The binder in this story covers a mostly hydrophobic patch of strands and loops on a bacterial MoaD/ThiS family protein. Positively charged side chains ring the patch, and a short helix offers hydrogen bonds at one edge.

Target sequence: MPLLVKLSTTLRKQVPDYDPNAGLEVEFLPGESAEGLIHRLGLDPARIKIIMVNGRSAALEQGLKDGDRVGLFPPVGGG

Starting minibinder, 80 residues long: GKEEEEEEEEERIIDLLFDFFFEVLDEFEENGDVAAAKIAKRILESIKKRAKSKRIKSFANTFISFLREMLEEAEKEAKQ

In silico complex, binder last:
Amino acid sequence: MPLLVKLSTTLRKQVPDYDPNAGLEVEFLPGESAEGLIHRLGLDPARIKIIMVNGRSAALEQGLKDGDRVGLFPPVGGG
Amino acid sequence: GKEEEEEEEEERIIDLLFDFFFEVLDEFEENGDVAAAKIAKRILESIKKRAKSKRIKSFANTFISFLREMLEEAEKEAKQ
């Protein structure tokens, strides 16, 4: 099953084809970490404040599972 | 079974909270809607207090902390 990724407005600008209502379906790659996913989306892990996996806070090295729901949130005050 | 139903309902609630939180962030990032962010924080605090699910409480708490930092940063920027 694909991963379901949801992004804030700031991060969405860097990810083409994002659907604000449904999020982004991304191919699950066995053995991939949250950091790997972030890189694969073309995002910079240093610009991610909060990673949520299935409603729980996660670290960059967290292993993903088939069908995970991943939310990514940037740092506050990126003016 | 009951565990499966509770887990499914928990996931539905978490999805709704994700959508709610993203809408608040969008309003703040696009329009600087501080009032909406404050209201959202109070709603999440109420959810954290009332929810029985540890996952829902943890979810709410994470976003309460994020909104607090966001509002504090906005106050600093307003003073510059």

The binder's first helix reaches from target Arg69 across Phe73 to Thr9 and Arg12, while its third helix lies over target Ile50, Met52 and Val76. Each design below modifies the reference, meaning the best design so far, and is compared with it. All structures and binding outcomes here come from a structure prediction model, not from experiments.

## Design 1: Met70Val

Binder Met70, in the third helix, rests against target Val76. Shortening it to valine is predicted to be harmless but no help, so the reference stands. Val70 still reaches Val76, suggesting that a smaller hydrophobic group can serve here.

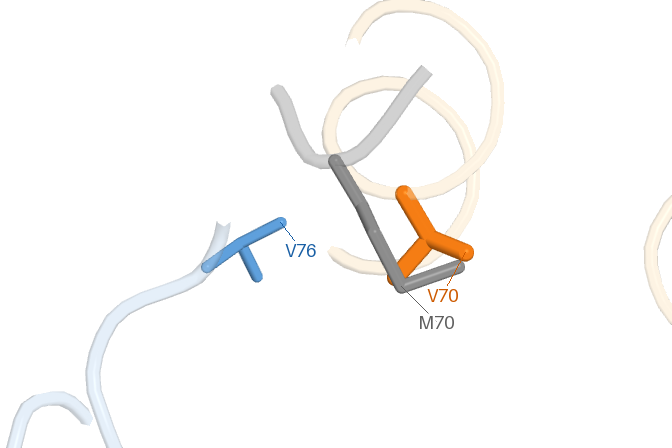
Met70Val beside target Val76, with the old side chain in gray, the new one in orange and the target's residues in blue. Only one of the repeated predictions is pictured each time, with dashes for its possible hydrogen bonds; the discussion ignores those that don't recur across predictions.

## Design 2: Phe22Ile + Phe66Tyr

Binder Phe22 lies against target Lys6, Leu7, Ser8 and Phe73, and binder Phe66 against target Ile50, Phe73 and Val76. Together the substitutions are predicted to improve binding, and this design becomes the reference.

Ile22 keeps only the Phe73 contact. Tyr66 retains the old ring's partners and adds a hydrogen bond to the backbone of target Pro74. That bond is a plausible source of the gain, though neither substitution is tested alone.

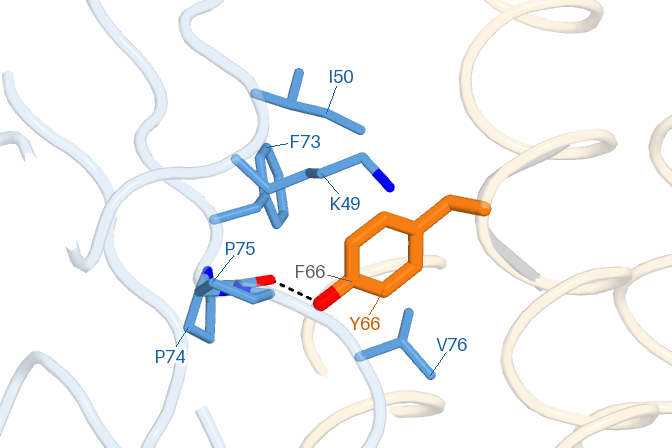
Phe66Tyr among target Ile50, Phe73, Pro74 and Val76.

## Design 3: Phe59Ala

The ring of binder Phe59 covers target Met52 and Gly55. With alanine in its place, computed binding hardly moves, and Phe59 stays. Ala59 only grazes those residues, and binder Phe63 and Tyr66 lose touch with target Phe73, so this packing appears to have some slack.

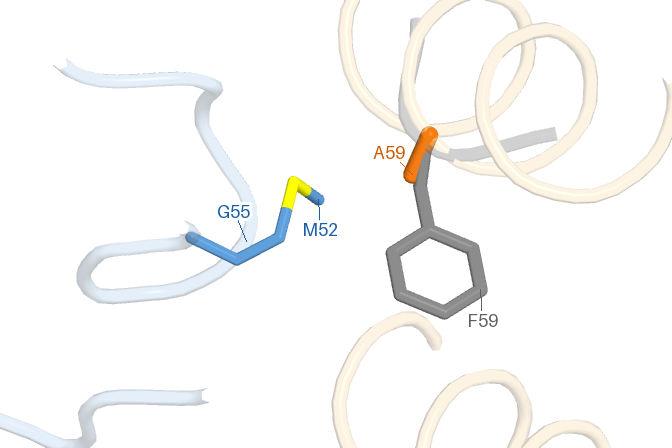
Phe59Ala next to target Met52 and Gly55.

## Design 4: Asp15Asn

Binder Asp15 forms a salt bridge with target Arg69. Its uncharged counterpart, asparagine, is predicted to leave binding about the same and is not adopted. Asn15 scarcely reaches Arg69. Salt bridges near water often contribute little, which may be the case here.

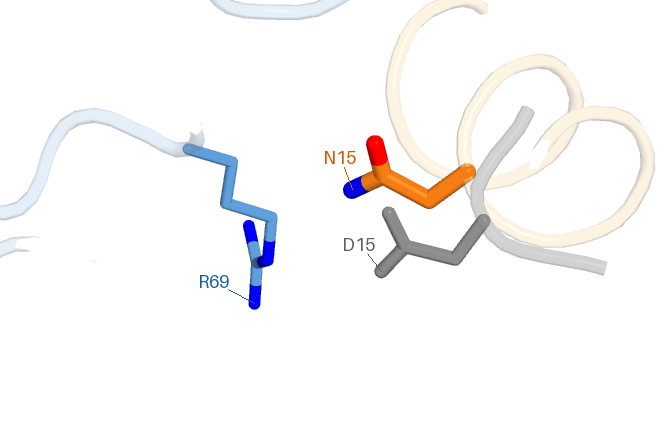
Asp15Asn facing target Arg69.

## Design 5: Thr62Ile

Binder Thr62 sits on target Ile50. The isoleucine version is no more or less likely to bind, by the model, so threonine remains. Ile62 spreads across target Ile50, Met52 and Ser57, and the contacts don't explain why the wider coverage earns nothing.

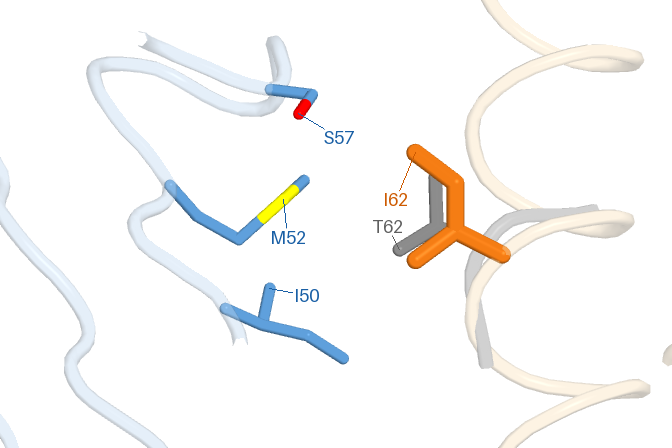
Thr62Ile with target Ile50, Met52 and Ser57.

## Design 6: Leu25Ala

Binder Leu25 leans on target Phe73. Trimming it to alanine is predicted to be harmless, and the reference is unchanged. Ala25 has no lasting contact with the target, but neighbors such as binder Phe21 and Ile22 probably cover Phe73 well enough.

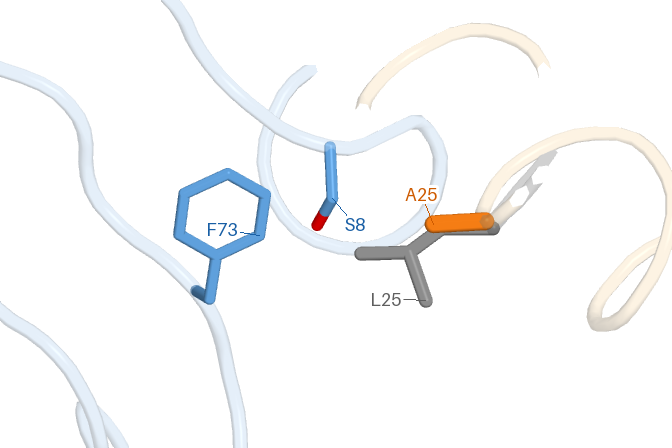
Leu25Ala near target Ser8 and Phe73.

## Design 7: Phe18Tyr + Asp26Glu + Glu69Arg

Binder Phe18 touches target Lys6, Gly71 and Phe73. Binder Asp26 hydrogen-bonds to target Thr9 and pairs with Arg12, while binder Glu69 pairs with target Lys49 and touches Val76. The combination is predicted to impair binding and is dropped.

The model cannot place this binder reliably, so there are no new contacts to read. The added hydroxyl may crowd the target's strands, the longer Glu26 may fit poorly, or Arg69 on the binder may repel target Lys49. These possibilities can't be separated.

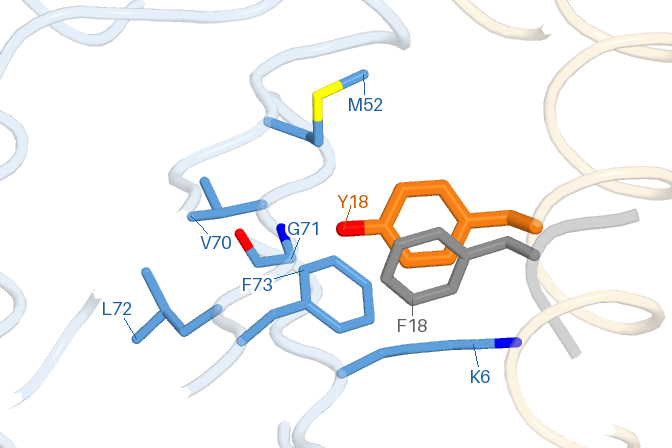
Phe18Tyr with target Lys6, Met52, Gly71 and Phe73.

## Design 8: Phe18Val + Glu29Tyr + Arg55Ser

Binder Phe18 again starts against target Lys6, Gly71 and Phe73. Binder Glu29 hydrogen-bonds to target Thr10, and binder Arg55 bonds to the backbone of target Asn54 while lying against the positive Arg56. Computed binding goes up, and all three substitutions enter the reference.

Val18 just brushes target Phe73, Tyr29 settles on Thr9, and Ser55 hardly meets Arg56. Elsewhere, binder Ile14 gains contact with target Gly55, and binder Glu30 replaces Asp26 in bonding to the Thr9 side chain. The first helix may be seated better, but no single substitution can claim the credit.

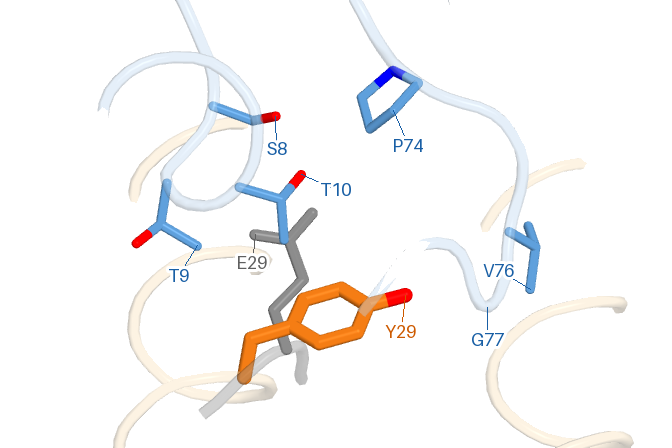
Glu29Tyr near target Thr9, Thr10, Val76 and Gly77.

## Design 9: Glu73Val

Binder Glu73 makes only glancing contact with target Val76. Valine makes no real difference to predicted binding and is not kept. Val73 does nestle against Val76, but perhaps too near the rim of the interface to matter.

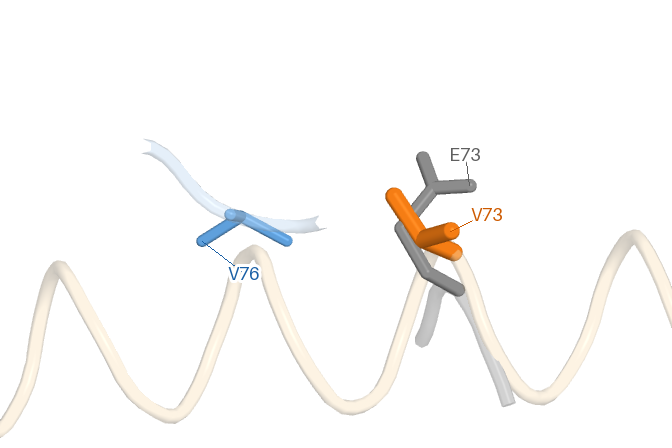
Glu73Val beside target Val76.

## Design 10: Leu25Gln

Binder Leu25, still on target Phe73, now becomes a polar glutamine. Computed binding holds steady, and leucine stays. Gln25 hydrogen-bonds to target Ser8 and the Thr9 backbone, while binder Asp26 loses its own bond to that backbone. The new bonds may simply offset the lost contacts.

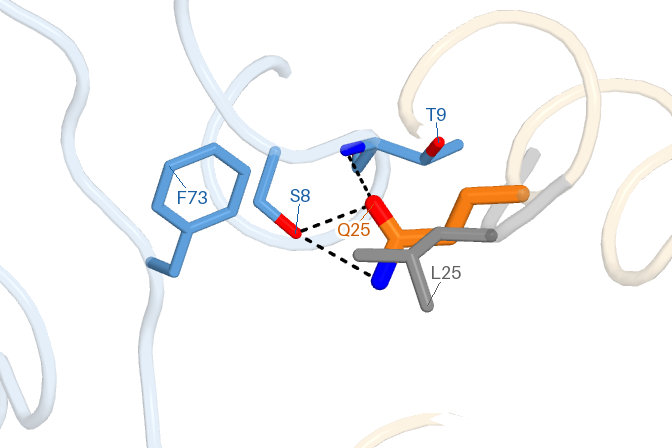
Leu25Gln with target Ser8, Thr9 and Phe73.

## Design 11: Glu11Lys + Thr62Ile

Binder Glu11 makes a salt bridge with target Arg69, and binder Thr62 touches target Ile50. The pair of substitutions is predicted to be neutral and is left behind. Lys11 finds no stable partner, and Ile62 this time contacts only Ile50. The salt bridge seems dispensable, unless the changes cancel.

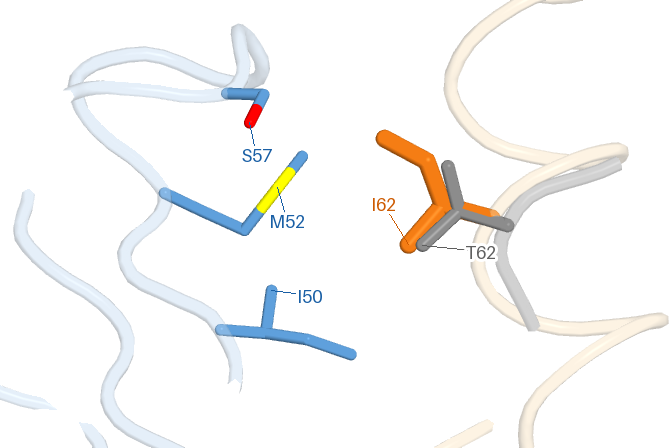
Thr62Ile alongside target Ile50, Met52 and Ser57.

## Design 12: Asp15Ser + Asp26Thr + Tyr66Trp

Binder Asp15 pairs with target Arg69, and binder Asp26 holds target Arg12 and the Thr9 backbone. Binder Tyr66 fits among target Ile50, Pro74 and Val76, bonding to the Pro74 backbone. This design is far less likely to bind, by the model, and is discarded.

No trustworthy bound arrangement emerges. Removing both acids would forfeit their salt bridges, and tryptophan is bulkier than tyrosine and lacks its hydroxyl. Since Asp15Asn is tolerated, positions 26 and 66 are the likelier suspects.

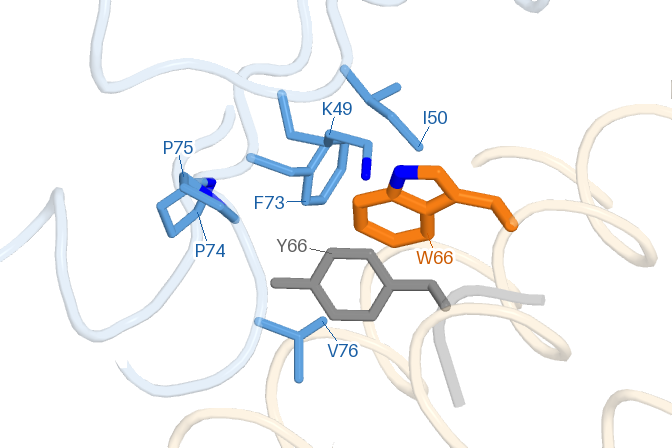
Tyr66Trp among target Ile50, Phe73, Pro74 and Val76.

## Design 13: Met70Tyr + Glu73Leu

Binder Met70 rests on target Val76, which binder Glu73 only skims. Replacing both is predicted to be harmful, so neither change is kept. Tyr70 and Leu73 each contact Val76, and binder Glu30 loses its hydrogen bond to target Thr9. Valine is tolerated at either position, so the larger pair may nudge the binder out of place.

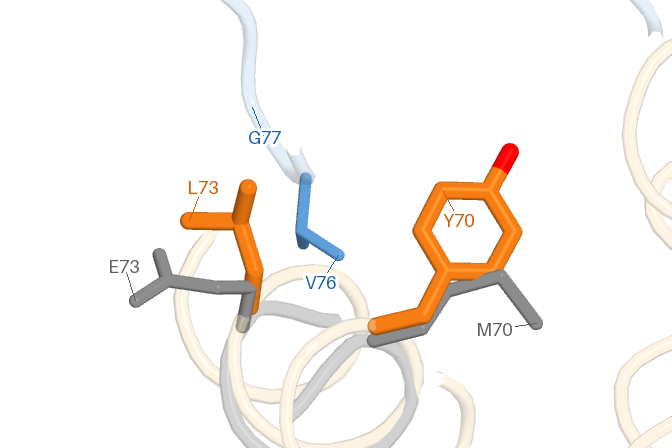
Met70Tyr + Glu73Leu around target Val76 and Gly77.

## Design 14: Ile14Arg

Binder Ile14 touches Gly55 in a target loop. With arginine there, computed binding goes up sharply, giving a new reference.

Arg14 lies along target Gly55 and Arg56 and hydrogen-bonds to the Asn54 backbone. Its long reach and hydrogen-bonding tip seem to suit this loop enough to outweigh the like charge of Arg56. Elsewhere, binder Thr62 gains contact with target Met52, while binder Glu69 loses its salt bridge to target Lys49.

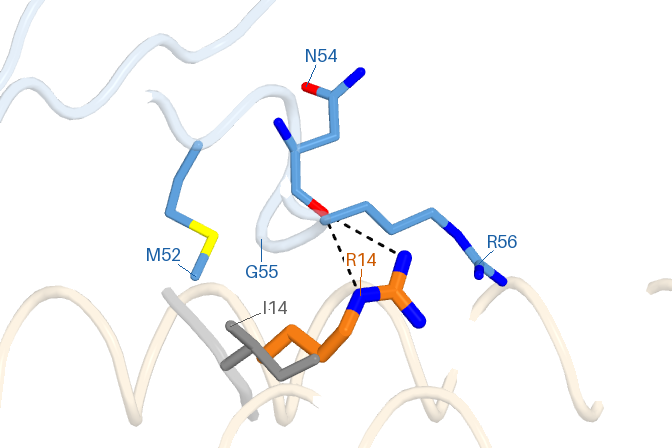
Ile14Arg by target Asn54, Gly55 and Arg56.

## Design 15: Glu11Met

In this reference, binder Glu11 lightly brushes target Asn54. Methionine is predicted to neither improve nor impair binding, and glutamate remains. Met11 makes fuller contact with Asn54, but a greasy side chain probably gains little from so polar a partner.

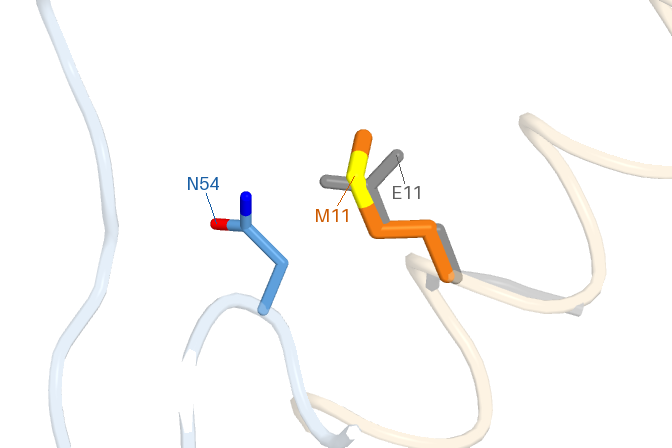
Glu11Met next to target Asn54.

## Design 16: Phe59Ala

Binder Phe59, now touching only target Met52, is again cut back to alanine. Here the substitution is predicted to be helpful, and it is carried forward.

Ala59 barely reaches target Met52 and Gly55, and binder Phe63 lets go of target Ile50 and Phe73. In exchange, binder Asp26 regains its bond to the target's Thr9 side chain, binder Tyr29 bonds to the backbone of target Gly77, and binder Tyr66 meets target Pro75. Removing the ring may let the binder resettle in a way that pays off only with the substitutions adopted since Design 3.

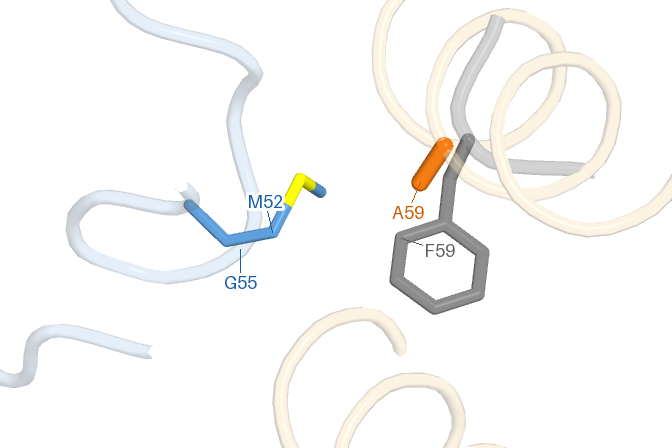
Phe59Ala opposite target Met52 and Gly55.

## What the predictions favor

Design 16 is the best overall. It carries Ile14Arg + Phe18Val + Phe22Ile + Glu29Tyr + Arg55Ser + Phe59Ala + Phe66Tyr, and the model, which is confident of its interface, finds it far more likely to bind than the start.

Final sequence: GKEEEEEEEEERIRDLLVDFFIEVLDEFYENGDVAAAKIAKRILESIKKRAKSKSIKSAANTFISYLREMLEEAEKEAKQ

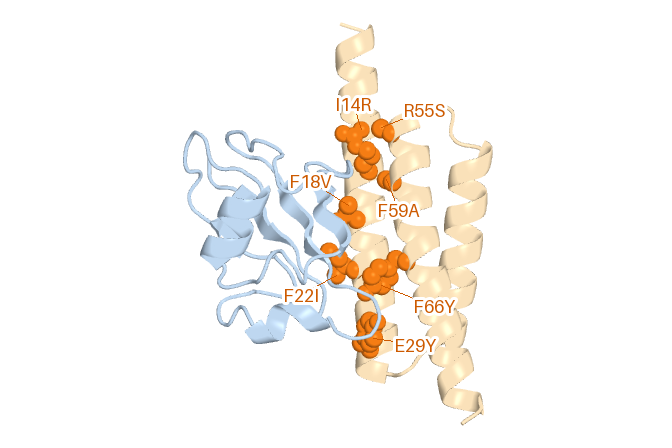
The final complex, with the target in pale blue, the binder in pale orange and side chains that differ from the start as orange spheres.

The predictions favor a hydrophobic center without excess bulk. Binder Phe21, Ile22 and Leu25 cover target Phe73, binder Val18 and Phe63 cover target Met52, and binder Thr62 and Met70 meet target Ile50 and Val76, respectively. In this setting, alanine is preferred to phenylalanine at binder position 59.

Around that center, they favor side chains that hydrogen-bond to the target's backbone. Binder Arg14, reaching target Asn54, has the clearest support. Binder Tyr66 and Tyr29, each introduced with other changes, reach target Pro74 and Gly77. Binder Asp26, engaging target Thr9 and Arg12, looks worth keeping, although both designs that replace it also change other positions. The acids at binder positions 11 and 15 appear more negotiable.

Extra hydrophobic contact at binder positions 11, 62 or 73 brings no predicted gain. The model's results argue against large residues at 70 and 73 together, and against combinations that replace Asp26 while enlarging the aromatic side chain at 18 or 66.